Biochemist: A tryptophan sits on a loop at this site on the latex serine proteinase inhibitor of Carica papaya, and a helical, 64-residue minibinder is modelled against it.

The target reads: VAPKPIVDIDGKPVLYGVDYFVVSAIWGAGGGGLTVYGPGNKKKCPLSVVQDPFDNGEPIIFSAIKNVKDNIVFESVDLNVKFNITINCNETTAWKVDRFPGVIGWTVTLGGEKGYHGFESTHSMFKIKKAGLPFSYKFHFCPSYPRTRLIPCNNVDIFFDKYRIRRLILTNDAKEFVFIKTNR

The starting binder reads: MSEAQQKARRDLKLFLYRLRAGIKPNPEIRRRAFNLIAEAEANFPDDEEIRRMAEELKRRLREQ

In silico complex, binder last:
Amino acid sequence: VAPKPIVDIDGKPVLYGVDYFVVSAIWGAGGGGLTVYGPGNKKKCPLSVVQDPFDNGEPIIFSAIKNVKDNIVFESVDLNVKFNITINCNETTAWKVDRFPGVIGWTVTLGGEKGYHGFESTHSMFKIKKAGLPFSYKFHFCPSYPRTRLIPCNNVDIFFDKYRIRRLILTNDAKEFVFIKTNR
Amino acid sequence: MSEAQQKARRDLKLFLYRLRAGIKPNPEIRRRAFNLIAEAEANFPDDEEIRRMAEELKRRLREQ
Repeated sequence: VAPKPIVDIDGKPVLYGVDYFVVSAIWGAGGGGLTVYGPGNKKKCPLSVVQDPFDNGEPIIFSAIKNVKDNIVFESVDLNVKFNITINCNETTAWKVDRFPGVIGWTVTLGGEKGYHGFESTHSMFKIKKAGLPFSYKFHFCPSYPRTRLIPCNNVDIFFDKYRIRRLILTNDAKEFVFIKTNR
Repeated sequence: MSEAQQKARRDLKLFLYRLRAGIKPNPEIRRRAFNLIAEAEANFPDDEEIRRMAEELKRRLREQ
């Protein structure tokens, strides 16, 4: 069975290598998109992925683990995620699952890797799965590449830390997002 | 098309997506929506896509 393309809010396929804002599908505690933030209540390194309460966040690029011919992002395939921004930190803007200071549990952080380079690189692999609202999706961590079992499979949702920062963490619930192509 | 015009279209499309999906705004968001619509219409009066989206948005917001 052929996998289904994921689509942006215009119903167009999401493409590897193209900038998107990844924004909450619904209003409520946060109608905004994804960005970066440091430990505690500071904009300092290291950084984790967080949700902006109001704005669309920062541009995000998806990358395939292996080369693909048509650049289309499909549901439930492993991929890498990175912010297309410049940061003043000695770390990549690629996403990974790791521990983060001051946050209990597995957190979506920066400092990830691209591609498959052994077990540790699988911590940077995410799947995008269809969620319940029209054109909405969730991120799921469950790499299909050979890996250790250190980090269990789970969904990505919003967790308000003790400073009320909206951290992305692994948990049973899933935040629903939509994709908005930037002005490129 | 300018970055400002592209942003206006994206903001209106996101509002339309949420209203079409049956998600209701609270009073603060509702007020922001009317302001956003008015600004988009004023800044880009010749943009037919903005005009069409603005009309649907206003209709859906007033029906609540």

Structural biologist: All structures and outcomes here come from computation, with a model scoring the interface, and none is measured. That tryptophan is target W27. Mutations are always in the binder, and each trial is compared with the incumbent, the best design so far.

Biochemist: Take Y17E/K24Y/I29L. In helix 1, Y17 lies against target A25, P134 and V178 and hydrogen-bonds to the P134 backbone. K24 grazes target W27, and I29 rests on it.

Structural biologist: The set is computed to be strongly unfavorable, and no reliable pose emerges. Replacing a ring with a charge in a nonpolar patch is a plausible cause.

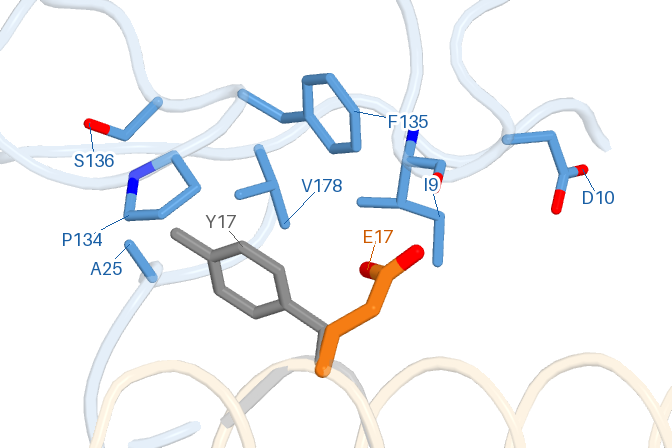
Y17E overlaid on the earlier pose near target A25, P134 and V178, with the old side chain gray, the new orange and target residues blue. Dashes in these pictures mark polar contacts in a single prediction; the text counts only contacts that most of the models share.

Biochemist: And Q6L/P25F? Q6 touches target N183, while P25, in the loop after helix 1, lies on target W27.

Structural biologist: Far inferior by the score, with the placement uncertain. Leucine loses a polar group and phenylalanine loses proline's rigidity; either could matter.

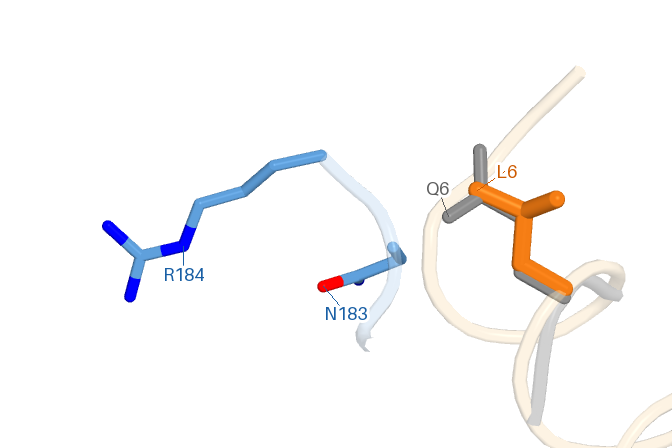
Q6L overlaid on the earlier pose, beside target N183 and R184.

Biochemist: R10K/D11G alters helix 1, where R10 leans on target F21 and I180, and D11 brushes target N56.

Structural biologist: This is computed to be very unfavorable, without a dependable pose. Lysine keeps the charge, but glycine may loosen the helix.

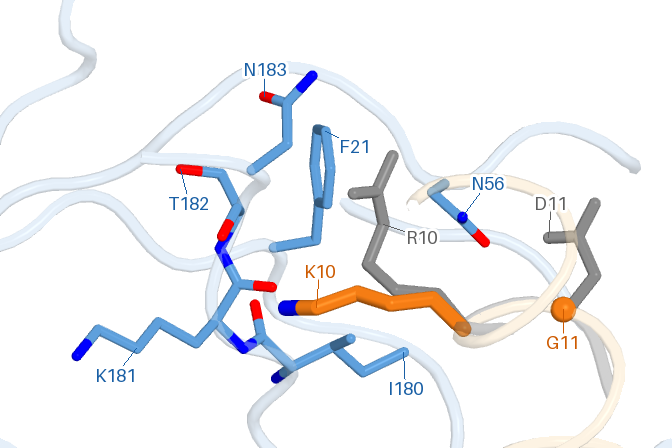
R10K/D11G overlaid on the earlier pose, near target F21, N56 and I180.

Biochemist: What about Q6R/E28A? Q6 meets target N183, and E28, in helix 2, has no lasting partner.

Structural biologist: The pair is superior by the score and becomes the incumbent. R6 only skims target T182 and R184, and A28 makes no steady contact, so the contacts don't explain the gain.

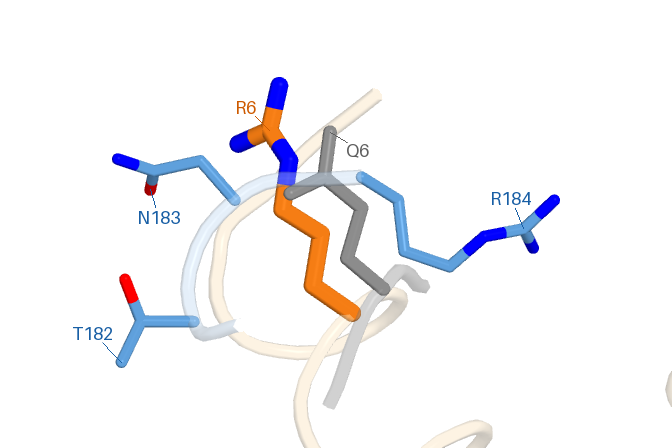
Q6R beside target T182, N183 and R184.

Biochemist: Consider R10F/P25V. R10 now also hydrogen-bonds to the target T182 backbone, and P25 still rests on target W27.

Structural biologist: It is computed to be markedly unfavorable. F10 touches target F21, N56 and I180 without that bond, and V25 still meets W27. Binder R18 loses a bond to the target A25 backbone, perhaps because the loop shifts without proline.

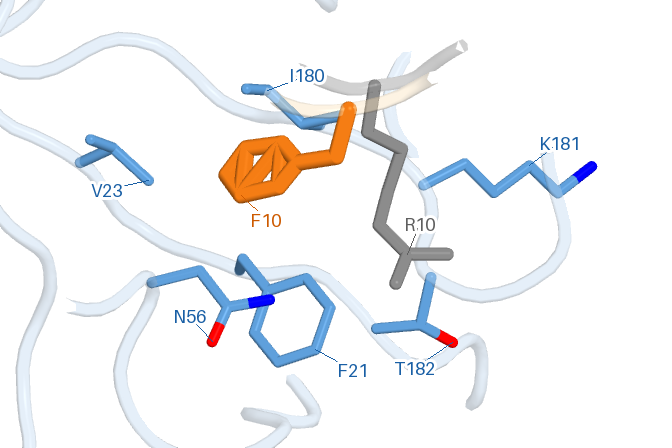
R10F among target F21, N56 and I180.

Biochemist: In R6W/E49Q, R6 lightly touches target T182 and R184, while E49, in helix 3, has no regular contact.

Structural biologist: That is much inferior by the score, and no trustworthy pose results. A bulky ring may suit this polar edge poorly, though E49Q could contribute.

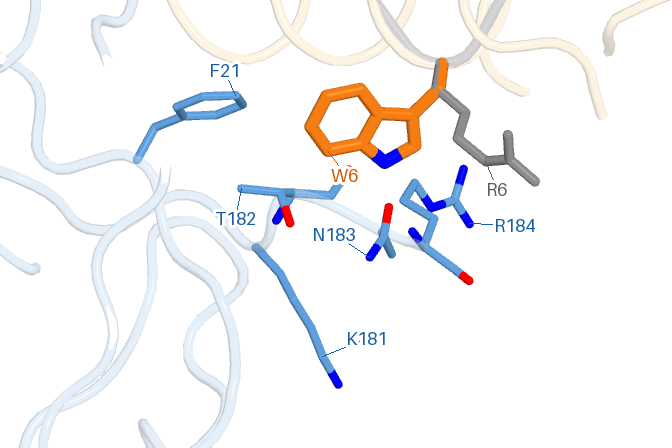
R6W overlaid on the earlier pose, near target T182, N183 and R184.

Biochemist: How does Y17W/P25A/N26P fare? Y17 now also reaches target I9, P25 sits on target W27, and N26 has no steady partner.

Structural biologist: The trio is computed to be unfavorable. W17 trades target I9 for L133 and keeps the P134 bond, while binder A25 and P26 both touch target W27. Binder R18 loses its packing against target I26, so moving the proline may disturb the fit.

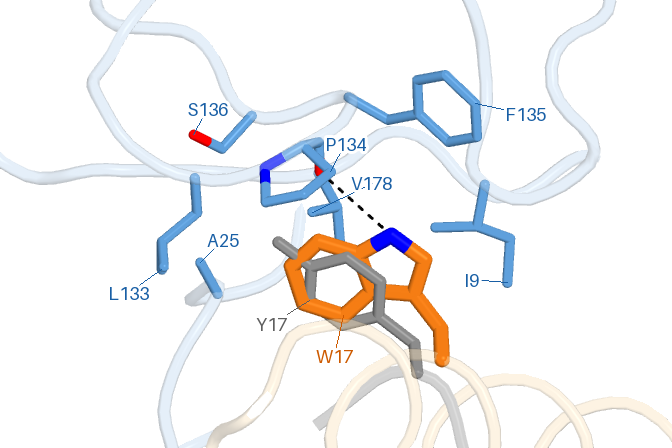
Y17W among target A25, L133, P134 and V178.

Biochemist: And R6Q/Y17V/P25I? R6 skims the target's C-terminus, Y17 covers the nonpolar patch, and P25 contacts target W27.

Structural biologist: By the score it is far inferior, with no credible pose. Valine probably underfills the patch, but the proline is gone too.

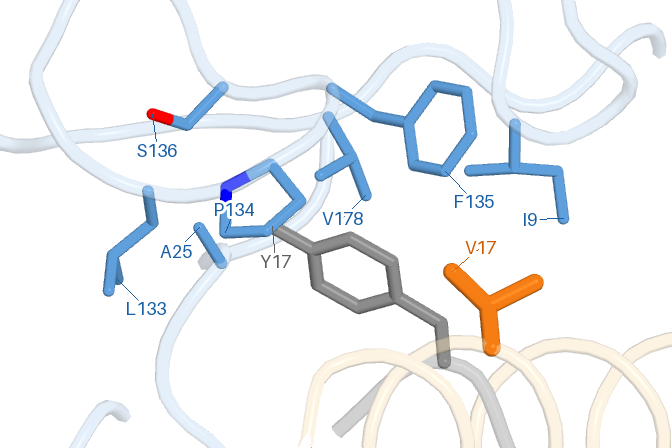
Y17V near target I9, A25, P134 and V178.

Biochemist: Take Y17W/A21V/I23L. Y17 occupies that patch, A21 touches target P134, and I23 lies against target I26 and W27.

Structural biologist: These mutations are computed to be favorable and carry forward. W17 spans target I9, A25, L133 and V178, though the P134 bond is absent here. V21 and L23 keep their predecessors' packing partners. Larger nonpolar groups may fill the site better, but Y17W also appears in a losing set, so it cannot take sole credit.

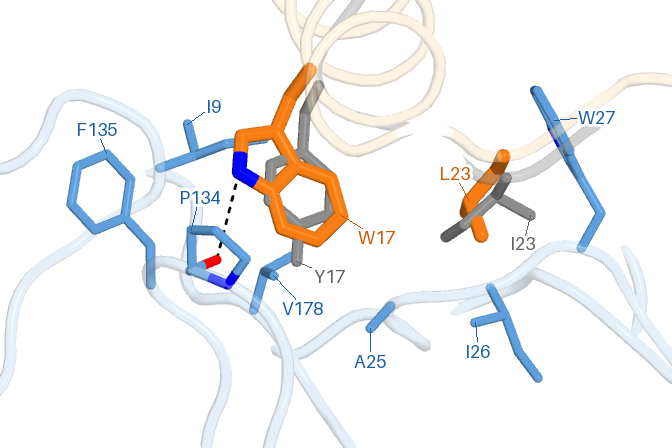
Y17W and I23L with target I9, A25, I26, W27 and V178.

Biochemist: What of R10N/I29S? R10 contacts target F21, I180 and the T182 backbone, and I29 lies on target W27.

Structural biologist: Superior by the score, so this is the new incumbent. N10 keeps only I180, while S29 stays on W27 and hydrogen-bonds to the target G28 backbone. Binder R18 gains packing on target A25 and I26, and L23 swaps its packing on I26 and W27 for a backbone bond to W27. Smaller side chains may let the binder settle against this loop.

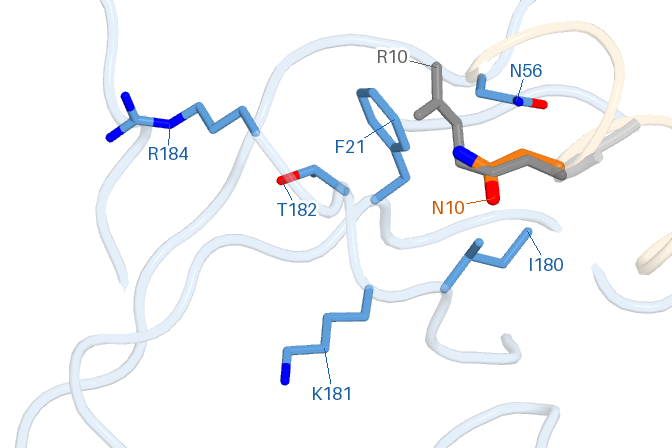
R10N near target F21, I180 and T182.

Biochemist: Consider P25A/M53L. P25 rests on target W27, and M53, in helix 3, has no consistent target contact.

Structural biologist: The pair is computed to be highly unfavorable. Alanine still touches W27, but binder R18 loses target A25 packing and its bond to the G31 backbone. Proline may hold the loop in shape, although M53L could affect the fold.

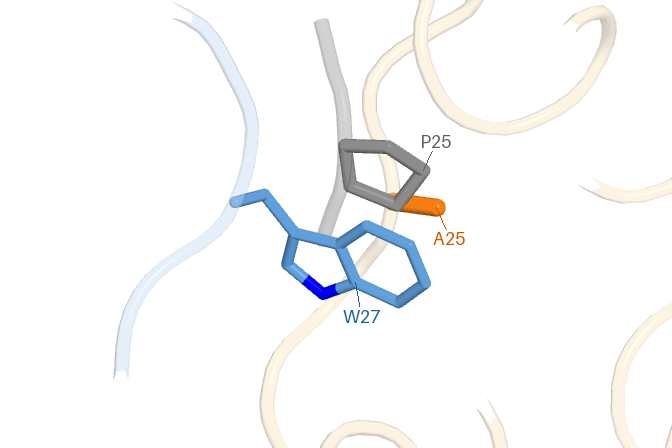
P25A beside target W27.

Biochemist: In N10T/W17A/R32M, N10 touches target I180, W17 fills the patch and now bonds to the target P134 backbone, and R32 meets target F54.

Structural biologist: The result is greatly inferior by the score, its pose unresolved. Removing the large ring is my main suspect.

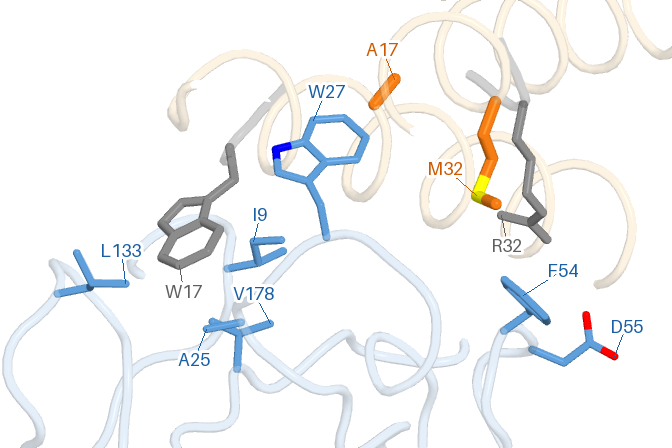
W17A and R32M overlaid on the earlier pose, near target I9, F54, L133 and V178.

Biochemist: And F15L/K24Q/S29Q? F15 and S29 flank target W27, K24 grazes it, and S29 bonds to target G28.

Structural biologist: That is computed to be strongly unfavorable. All three still reach W27, but Q29 touches G28 without the bond, and binder R32 leaves target F54. Losing both an aromatic partner and serine's short hydrogen bond could explain it.

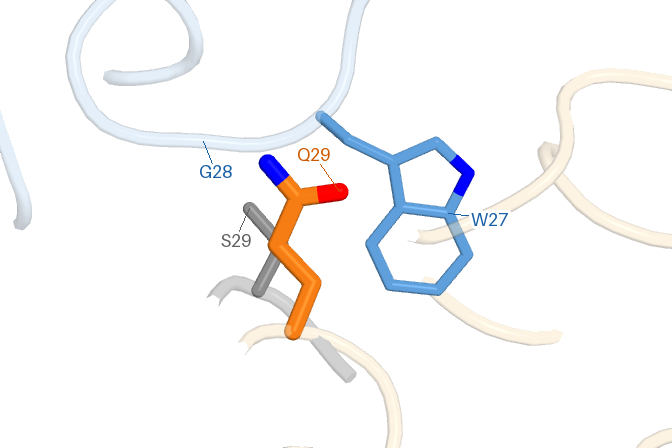
S29Q beside target W27 and G28.

Biochemist: What about K7R/R18L? K7 brushes target D55. R18 hydrogen-bonds to the backbone of target S24, A25, I26 and G31, and lies against W27.

Structural biologist: Far inferior by the score, with no convincing pose. Arginine can donate to several backbone carbonyls at once and leucine's side chain to none, which likely matters more than the conservative K7R.

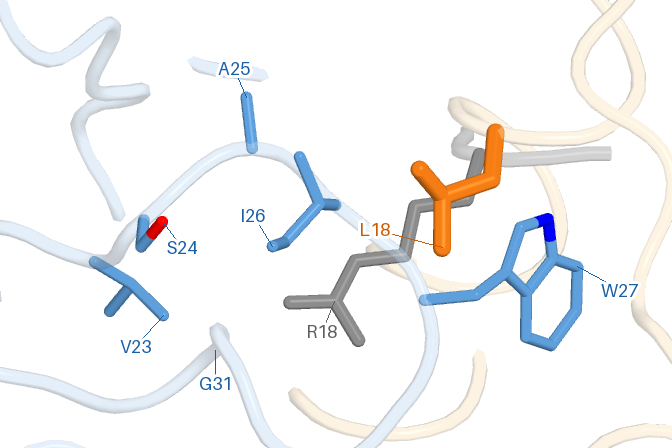
R18L near target S24, A25, I26, W27 and G31.

Biochemist: P25L/A33L changes two residues that touch target W27, one in the loop and one in helix 2.

Structural biologist: It is computed to be very unfavorable. Neither leucine keeps a steady target contact, and binder R18 loses its bond to target I26. The added bulk may not fit around W27.

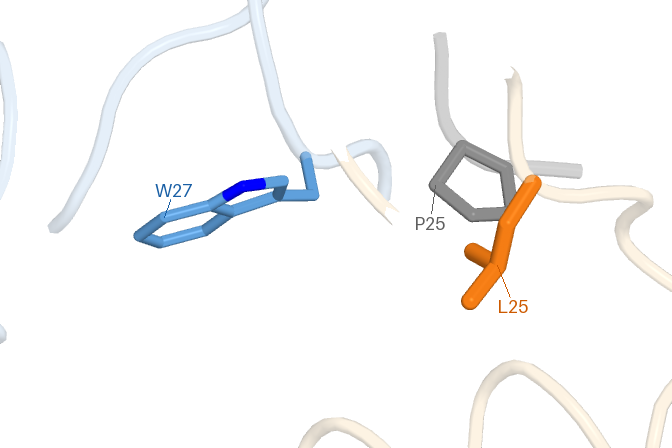
P25L near target W27.

Biochemist: Take R6T/D11Q/S29N. R6 now rests on target N183, D11 hydrogen-bonds to target N56, and S29 to target G28.

Structural biologist: This set is inferior by the score. T6 keeps N183, but Q11 merely brushes N56, and N29 touches target W27 without the G28 bond. The longer side chains may misplace their polar groups.

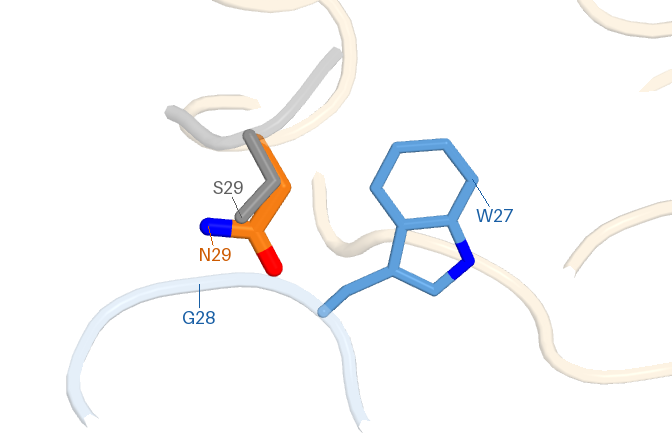
S29N beside target W27 and G28.

Biochemist: And R6E/R18D? R6 touches target N183, and R18 bonds along the backbone around target W27.

Structural biologist: The pair is computed to be severely unfavorable, leaving no reliable pose. Aspartate is short and negative, probably a poor match for backbone carbonyls, though the charge at position 6 flips too.

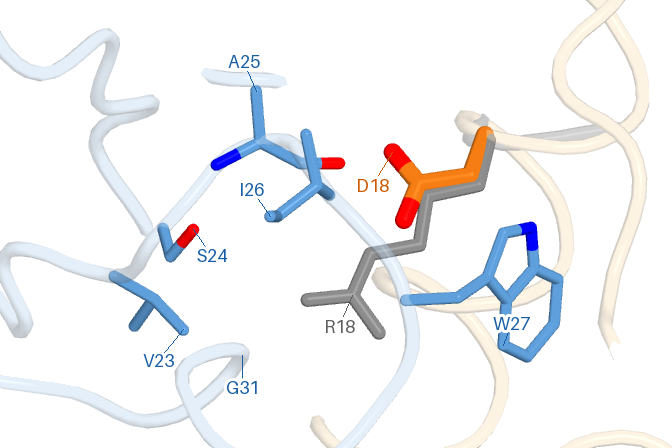
R18D overlaid on the earlier pose, near target S24, A25, I26 and G31.

Biochemist: Which design is best overall?

Structural biologist: The one carrying Q6R/R10N/Y17W/A21V/I23L/E28A/I29S. It is far superior to the start by the score, with a confidently predicted interface.

Its sequence is: MSEAQRKARNDLKLFLWRLRVGLKPNPASRRRAFNLIAEAEANFPDDEEIRRMAEELKRRLREQ

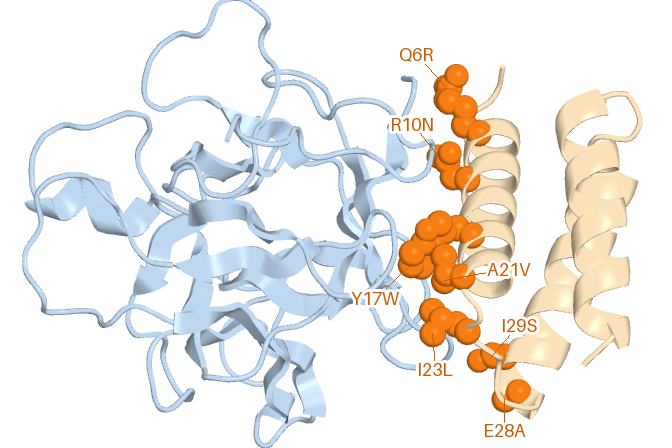
The final complex, with the target pale blue, the binder pale orange and side chains differing from the start as orange spheres.

Biochemist: So what does this target want from a binder?

Structural biologist: The predictions favor surrounding target W27 with binder F15, L19, P25 and a small A33, while R18 and S29 hydrogen-bond to the nearby target backbone. They favor a large aromatic at binder position 17 against target I9, A25, L133 and V178, with nonpolar V21 and L23 alongside. Along helix 1, the best design sets L14 on target I9 and I180, N10 on I180, R6 on N183, D11 against N56 and K13 in a salt bridge with target D10.

Since mutations always come in groups, individual preferences are inferred. Still, the predictions argue against replacing binder R18 or P25, putting a small or acidic residue at 17, or lengthening S29.